A binder at this site on the Fe2OG dioxygenase domain-containing protein from Pseudomonadota faces mixed chemistry: a strand offering backbone hydrogen bonds, hydrophobic side chains beside it, and acidic loops at both ends.

Target sequence: MHPRPDLLFIPDYLDEPDRHLRQLLETVTWDTRMRARRTASYGVAYNYSQIHYPATPLPAWAQRLGDHLQPVIGFSANNCLLNLYEDGQSSMGFHSDECEVLEPGTGVAILSLGDSREIRFRSKADREHEVAWTLPSGSLLYMDQAVQVHWLHAIPRTEAAGPRISLTFRRLRAAP

Starting minibinder, 74 residues: GPRRITIYAIHMGTVYIFDSRKNSFAALDRTALRLIREAEERKRQHGGEEATQAGRLVALLRRFLALIRSRAAE

Predicted complex (target, then binder):
Amino acid sequence: MHPRPDLLFIPDYLDEPDRHLRQLLETVTWDTRMRARRTASYGVAYNYSQIHYPATPLPAWAQRLGDHLQPVIGFSANNCLLNLYEDGQSSMGFHSDECEVLEPGTGVAILSLGDSREIRFRSKADREHEVAWTLPSGSLLYMDQAVQVHWLHAIPRTEAAGPRISLTFRRLRAAP
Amino acid sequence: GPRRITIYAIHMGTVYIFDSRKNSFAALDRTALRLIREAEERKRQHGGEEATQAGRLVALLRRFLALIRSRAAE
């Protein structure tokens, strides 16, 4: 009986989130193959939303953020996937992350920069049961693999929003 | 400004809130250690699903303790 997903949420985790946002908007080369949002992947190779992202060296800023996260999440990330939501029409549909590609005992750590967006969770056991969380700039949301087993999550469209970048840090296991 | 942290942990429907605006870092540290001790005792006293869930709570609370201590040292 789980009325809410098991989460770790820190609304004021990262200092100076606006500076981080500006730097990433200026320096990241965004992939535009998705219609709903722009993406970028750094680190080991990763398949995300039917798109293959080849291995790309982690930039220094991603390494520093991963090091900052390590004491809190308990692992060293080897991949950082960025999602750019340019405005309120950018979205992420309900889904669960594939846990088979994750190092056992790890989860996903999401840093949010820019305008706040709502993340919604929908129970797989009761499709009418949803809960929501606002993800403000500078926040950390951490979800272990059990969340992916029991819940779908989404970032719904909204009427008015400025840009948001999410950075999702994972430790991916080596492919066979 | 003064160093702040707010942490929300949700485990088995229970919401734990650690807020440095309402409690000192030393008080938050003591609270986290007490809850860890209680969860470890439940893990030792039970088997199966209850022991597994107590173990997950221990891991979550140790993450809180690490974060509290990191922010207190800054």

All structures and outcomes here were computed, and none was verified by measurement.

The binder's first strand paired with target Leu7 and Phe9, while its second helix lay across target Leu8, Ile10 and Val72. Each step made swaps in the current lead, the best binder so far, and was judged against it.

Step 1 put asparagine in place of Ile5, which touched target Ile10, and glutamate in place of the binder's own Ile10, which rested against target Arg4, Asp6, Leu7 and Trp133. The variant was dropped, predicted to bind far worse. It had no reliable placement, probably because hydrophobic contacts had turned polar.

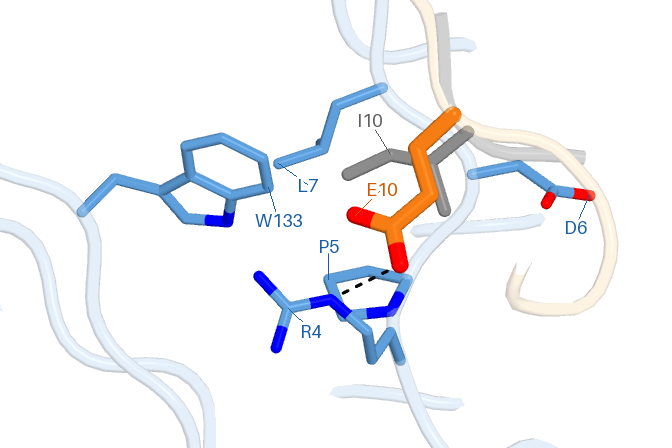
Glutamate (orange) in place of binder Ile10 (gray), with target Arg4, Asp6, Leu7 and Trp133 (blue). These views use one predicted model apiece and draw its polar contacts as dashes; the text goes by what most predictions agree on, which may be fewer bonds.

Step 2 put arginine in place of Ile5 and phenylalanine in place of Ile7, both bordering target Ile10, and tryptophan in place of Phe64, which touched target Leu8. With these present, the predicted hold loosened greatly. The docking was uncertain; the larger side chains may have crowded the interface.

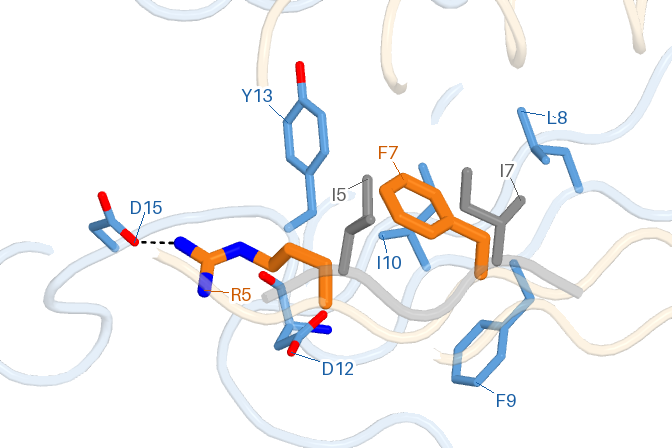
Arginine and phenylalanine in place of binder Ile5 and Ile7, with target Leu8, Ile10 and Asp12.

Step 3 tried serine in place of Ile5 and tyrosine in place of Ile7, the same neighbors of target Ile10. Predicted affinity fell sharply. No convincing complex formed, suggesting that this patch prefers aliphatic partners.

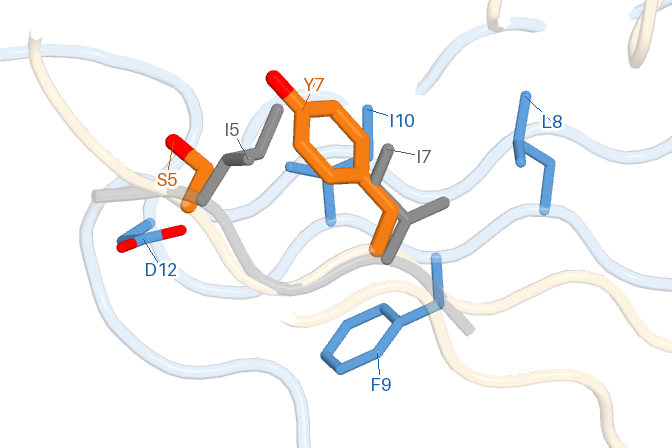
Serine and tyrosine in place of binder Ile5 and Ile7, with target Ile10 and Asp12.

Step 4 put lysine in place of binder Ile10, beside target Arg4 and Trp133. This form was predicted to grip far less tightly, and its position was unresolved. Together with step 1, this suggested that neither charge suits the spot.

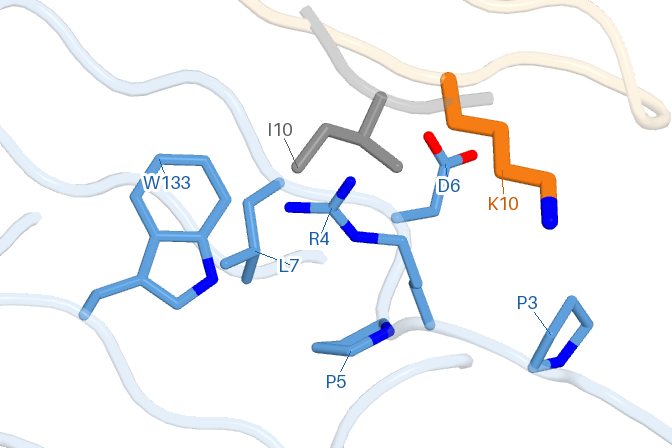
Lysine in place of binder Ile10, with target Arg4, Asp6, Leu7 and Trp133.

Step 5 combined threonine in place of Ile5, valine in place of Ile10 and tyrosine in place of Phe64, whose respective target partners included Ile10, Trp133 and Leu8. Modelled binding moved downward. Valine and tyrosine kept the old contacts, while threonine only grazed target Ile10 and Asp12. Reduced hydrophobic burial was a plausible cause.

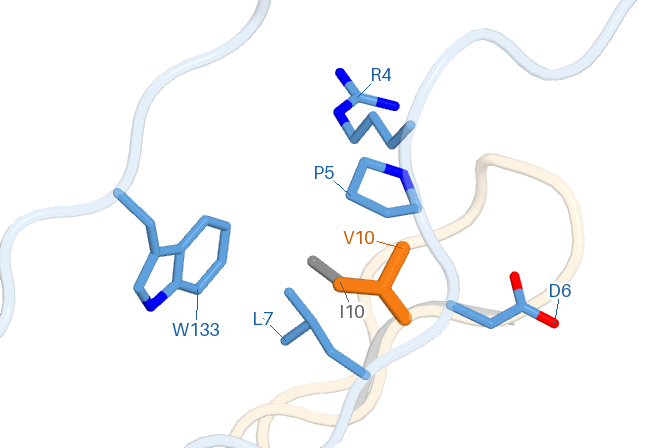
Valine in place of binder Ile10, with target Arg4, Leu7 and Trp133.

Step 6 put proline in place of Arg63, which touched target Val72 and hydrogen-bonded to the target's Ile73 backbone. The prediction was for much weaker binding. No dependable arrangement emerged, probably because proline, lacking an amide hydrogen, disrupted the helix.

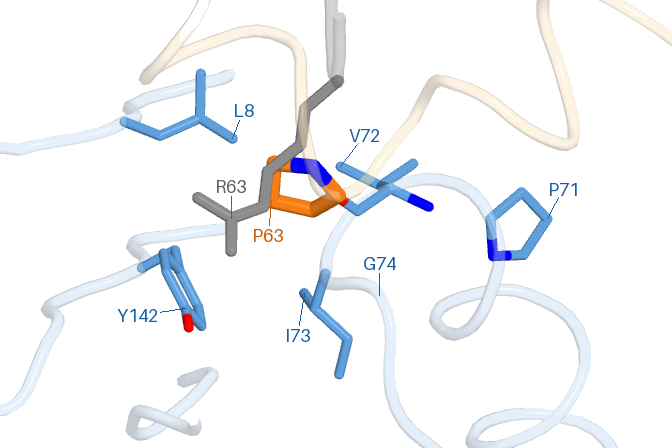
Proline in place of binder Arg63, overlaid on the earlier pose, with target Val72 and Ile73.

Step 7 tried lysine in place of that same Arg63. The variant was predicted to bind better and became the current lead. Lysine kept the bond to target Ile73, but binder positions 63 and 67 lost their packing against target Val72, as did binder Ile10 against target Leu7. These contacts did not explain the gain.

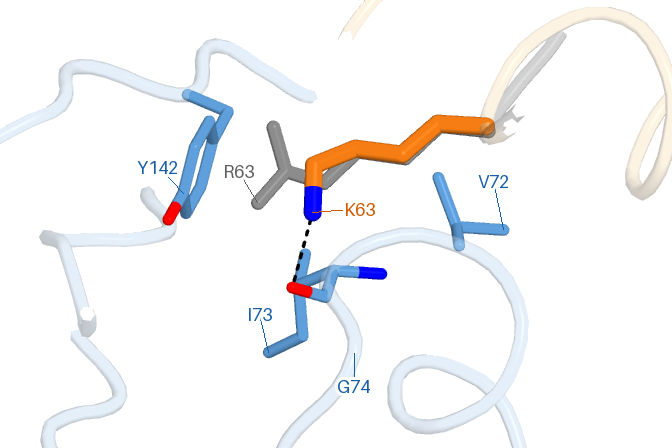
Lysine in place of binder Arg63, with target Val72, Ile73 and Tyr142.

Step 8 put asparagine in place of Gly13, whose backbone bonded to target Arg4, and arginine in place of Lys63, the partner of target Ile73. With both present, the predicted hold loosened greatly, leaving no trustworthy placement. Only Asn13 distinguished this variant from the start, so the loop probably needed glycine's conformational freedom.

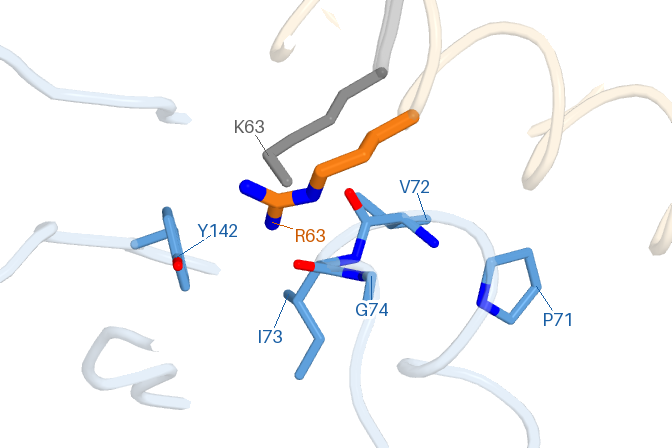
Arginine in place of binder Lys63, overlaid on the earlier pose, with target Val72, Ile73 and Tyr142.

Step 9 put arginine in place of Ile5, asparagine in place of Met12 and leucine in place of Arg71. Met12 had touched target His2 and bonded through its backbone to target Asp6; the other two had brushed target Asp12. Computed affinity dropped steeply. Without a settled complex, the swaps' effects could not be separated.

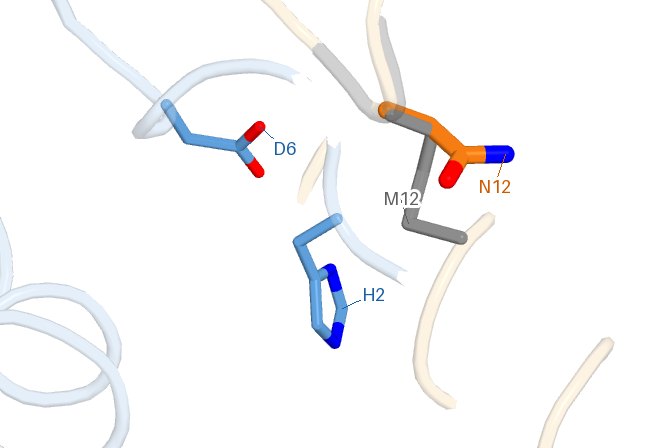
Asparagine in place of binder Met12, with target His2 and Asp6.

Step 10 put glycine in place of both Tyr8 and Ala9. The tyrosine had paired with the target's Phe9 backbone and covered its Phe9, Pro11 and Trp133, while the alanine grazed target Leu7. This form was predicted to grip far less tightly. It docked unreliably, likely reflecting lost aromatic packing and a floppier strand.

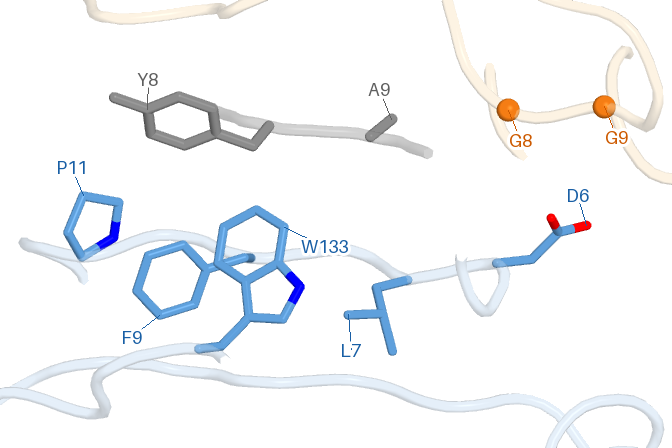
Glycines in place of binder Tyr8 and Ala9, overlaid on the earlier pose, with target Leu7, Phe9, Pro11 and Trp133.

Step 11 put valine in place of binder Ile10, then against target Arg4 and Trp133, and serine in place of Gln53, which skimmed target Asp6. Modelled binding moved downward. Valine kept the strand pairing and added packing against target Asp6 and Leu7, while serine made no lasting contact. The cause was unclear, although both valine variants had now lost ground.

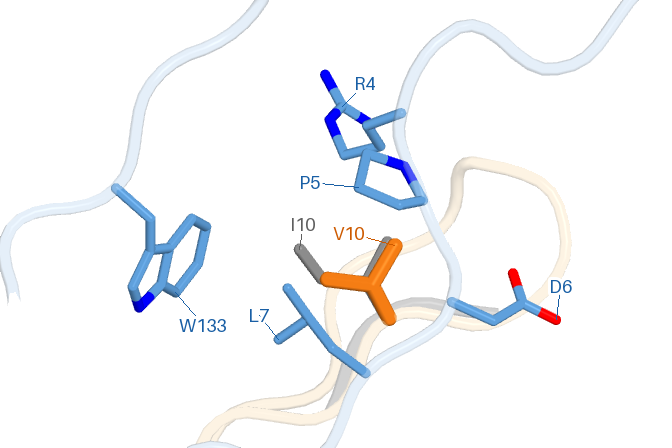
Valine in place of binder Ile10, with target Arg4, Asp6, Leu7 and Trp133.

Step 12 put proline in place of binder Arg4, which grazed target Asp12, arginine in place of Lys63, bonded to target Ile73, and glutamine in place of Ser70, which had no steady partner. The prediction was for much stronger binding, and all three entered the current lead. Gln70 hydrogen-bonded to target Tyr13 and the His68 backbone, while Arg63 lay against target Leu8, Val72 and Tyr142, bonding to the last. Pro4 made no stable contact, but binder Arg3 now reached target Asp12, Tyr13 and Asp15. Since arginine alone had trailed lysine, the gain probably depended on one or both of the other swaps.

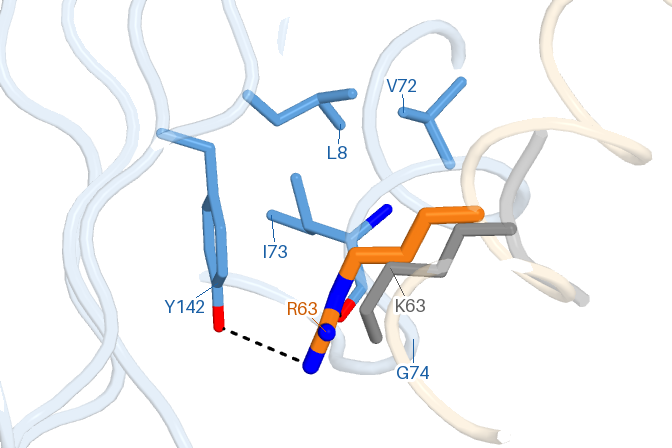
Arginine in place of binder Lys63, with target Leu8, Val72 and Tyr142.

Step 13 put glutamate in place of Ile5, against target Ile10, serine in place of Ala9, brushing target Leu7 and Leu8, and phenylalanine in place of Arg63, bonded to target Tyr142. With these present, the predicted hold loosened greatly. Placement was uncertain; phenylalanine cannot supply arginine's hydrogen bond, and target Asp12 may have repelled the glutamate.

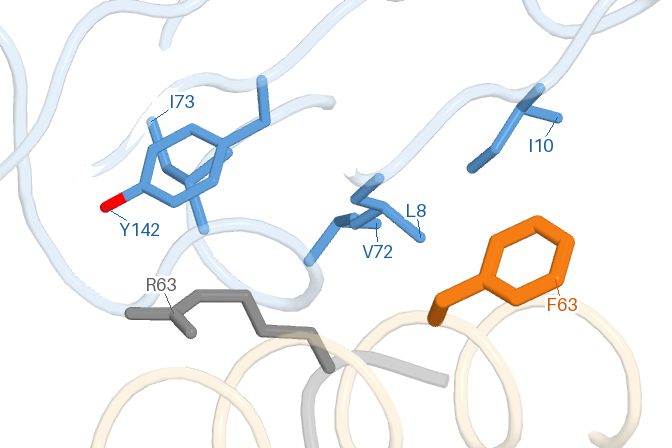
Phenylalanine in place of binder Arg63, with target Leu8, Val72 and Tyr142.

Step 14 put phenylalanine in place of Leu60, which covered target Leu8, and histidine in place of Gln70, which bridged target Tyr13 and His68. Predicted affinity fell sharply. Both newcomers made only glancing contact, and binder Arg63 and Leu67 came off target Leu8. Poorer packing and lost hydrogen bonds could each have contributed.

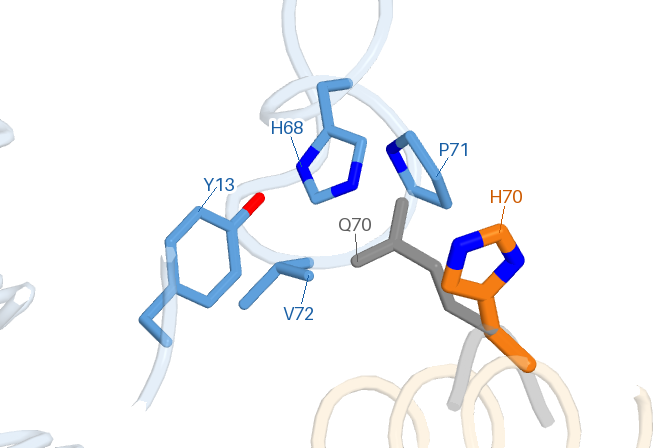
Histidine in place of binder Gln70, with target Tyr13 and His68.

Step 15 put asparagine in place of Arg3, bonded to the target backbone at Asp12 and Tyr13, and methionine in place of Leu67, against target Leu8, Ile10, Tyr13 and Val72. This form was predicted to grip far less tightly. Asparagine, probably too short, merely brushed target Asp15. Methionine lost target Leu8, and binder Gln70 lost its bond to target Tyr13.

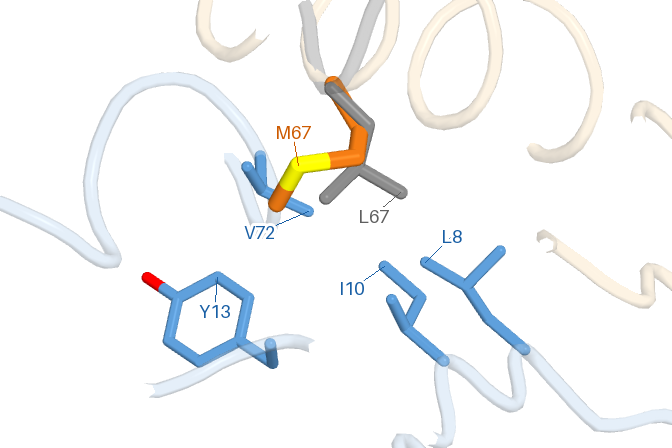
Methionine in place of binder Leu67, with target Leu8, Ile10, Tyr13 and Val72.

Step 16 put tyrosine in place of Thr52, which had no steady partner, and alanine in place of Leu67, on that same hydrophobic patch. Modelled binding moved upward, and both joined the current lead. Tyrosine grazed target Ala146, and alanine touched only target Val72. Binder Arg63 lost target Leu8, but Arg56 gained packing against target Asp6, and Gln70 a further bond to target His68. The helix may have settled more favorably, though neither swap was tested alone.

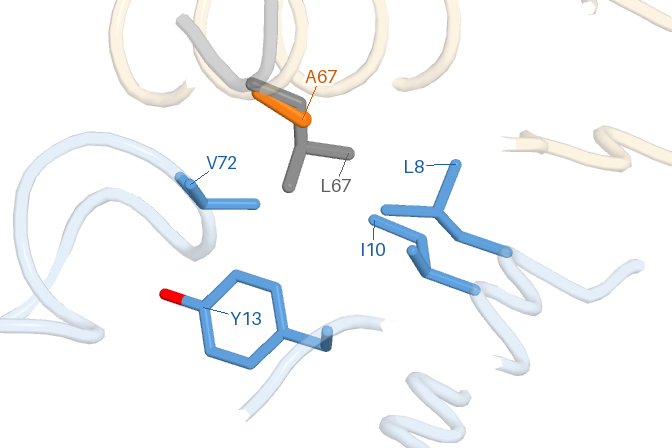
Alanine in place of binder Leu67, with target Leu8, Ile10, Tyr13 and Val72.

Step 17 put histidine in place of both Arg21, salt-bridged to target Asp12, and Arg71, bonded to the target backbone at Asp12 and Tyr13. The prediction was for weaker binding. Neither histidine kept a steady contact, plausibly because histidine is shorter and mostly uncharged, and binder Thr6, Ile10 and Gln70 also lost interactions.

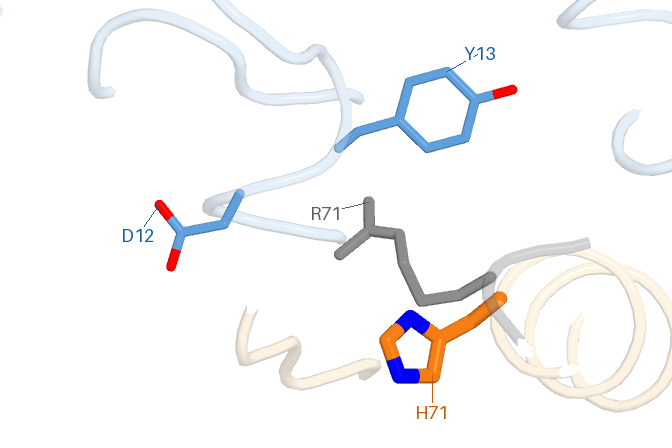
Histidine in place of binder Arg71, with target Asp12 and Tyr13.

The best design came from step 16 and differed from the start by Pro4, Tyr52, Ala67 and Gln70. It was predicted to bind far better than the start, with a confidently modelled interface.

Final sequence: GPRPITIYAIHMGTVYIFDSRKNSFAALDRTALRLIREAEERKRQHGGEEAYQAGRLVALLRRFLAAIRQRAAE

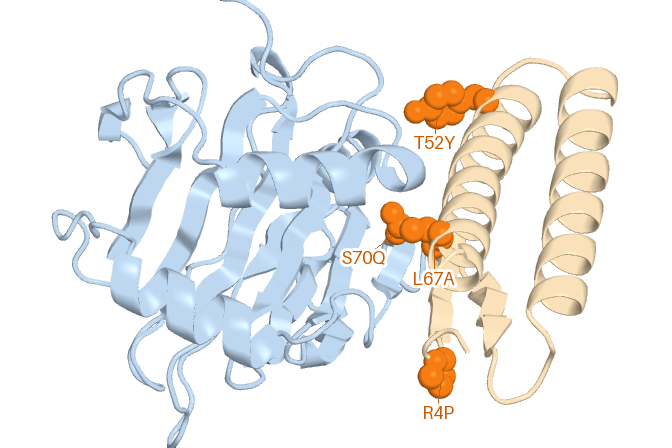
The final complex, with the target pale blue, the binder pale orange and side chains differing from the start as orange spheres.

Overall, the predictions favored a binder strand paired with target Leu7 and Phe9, with isoleucine at binder positions 5, 7 and 10 and tyrosine at 8, followed by a loop keeping Met12 and Gly13. Along the helix, they favored hydrophobic Leu60 over target Leu8, Arg56 bridging target Asp6 and Asp144, a long basic side chain at 63, and Gln70 bonding to target Tyr13 and His68. Alanine sufficed at 67 alongside Tyr52. Binder arginines 3, 21 and 71 supplied reach and charge for the target's acidic loop around Asp12. Many of these preferences rested on combined swaps or on contacts alone. The predictions argued against charge at binder position 10, polar replacements at 5, glycines in the pairing strand and proline within the contacting helix.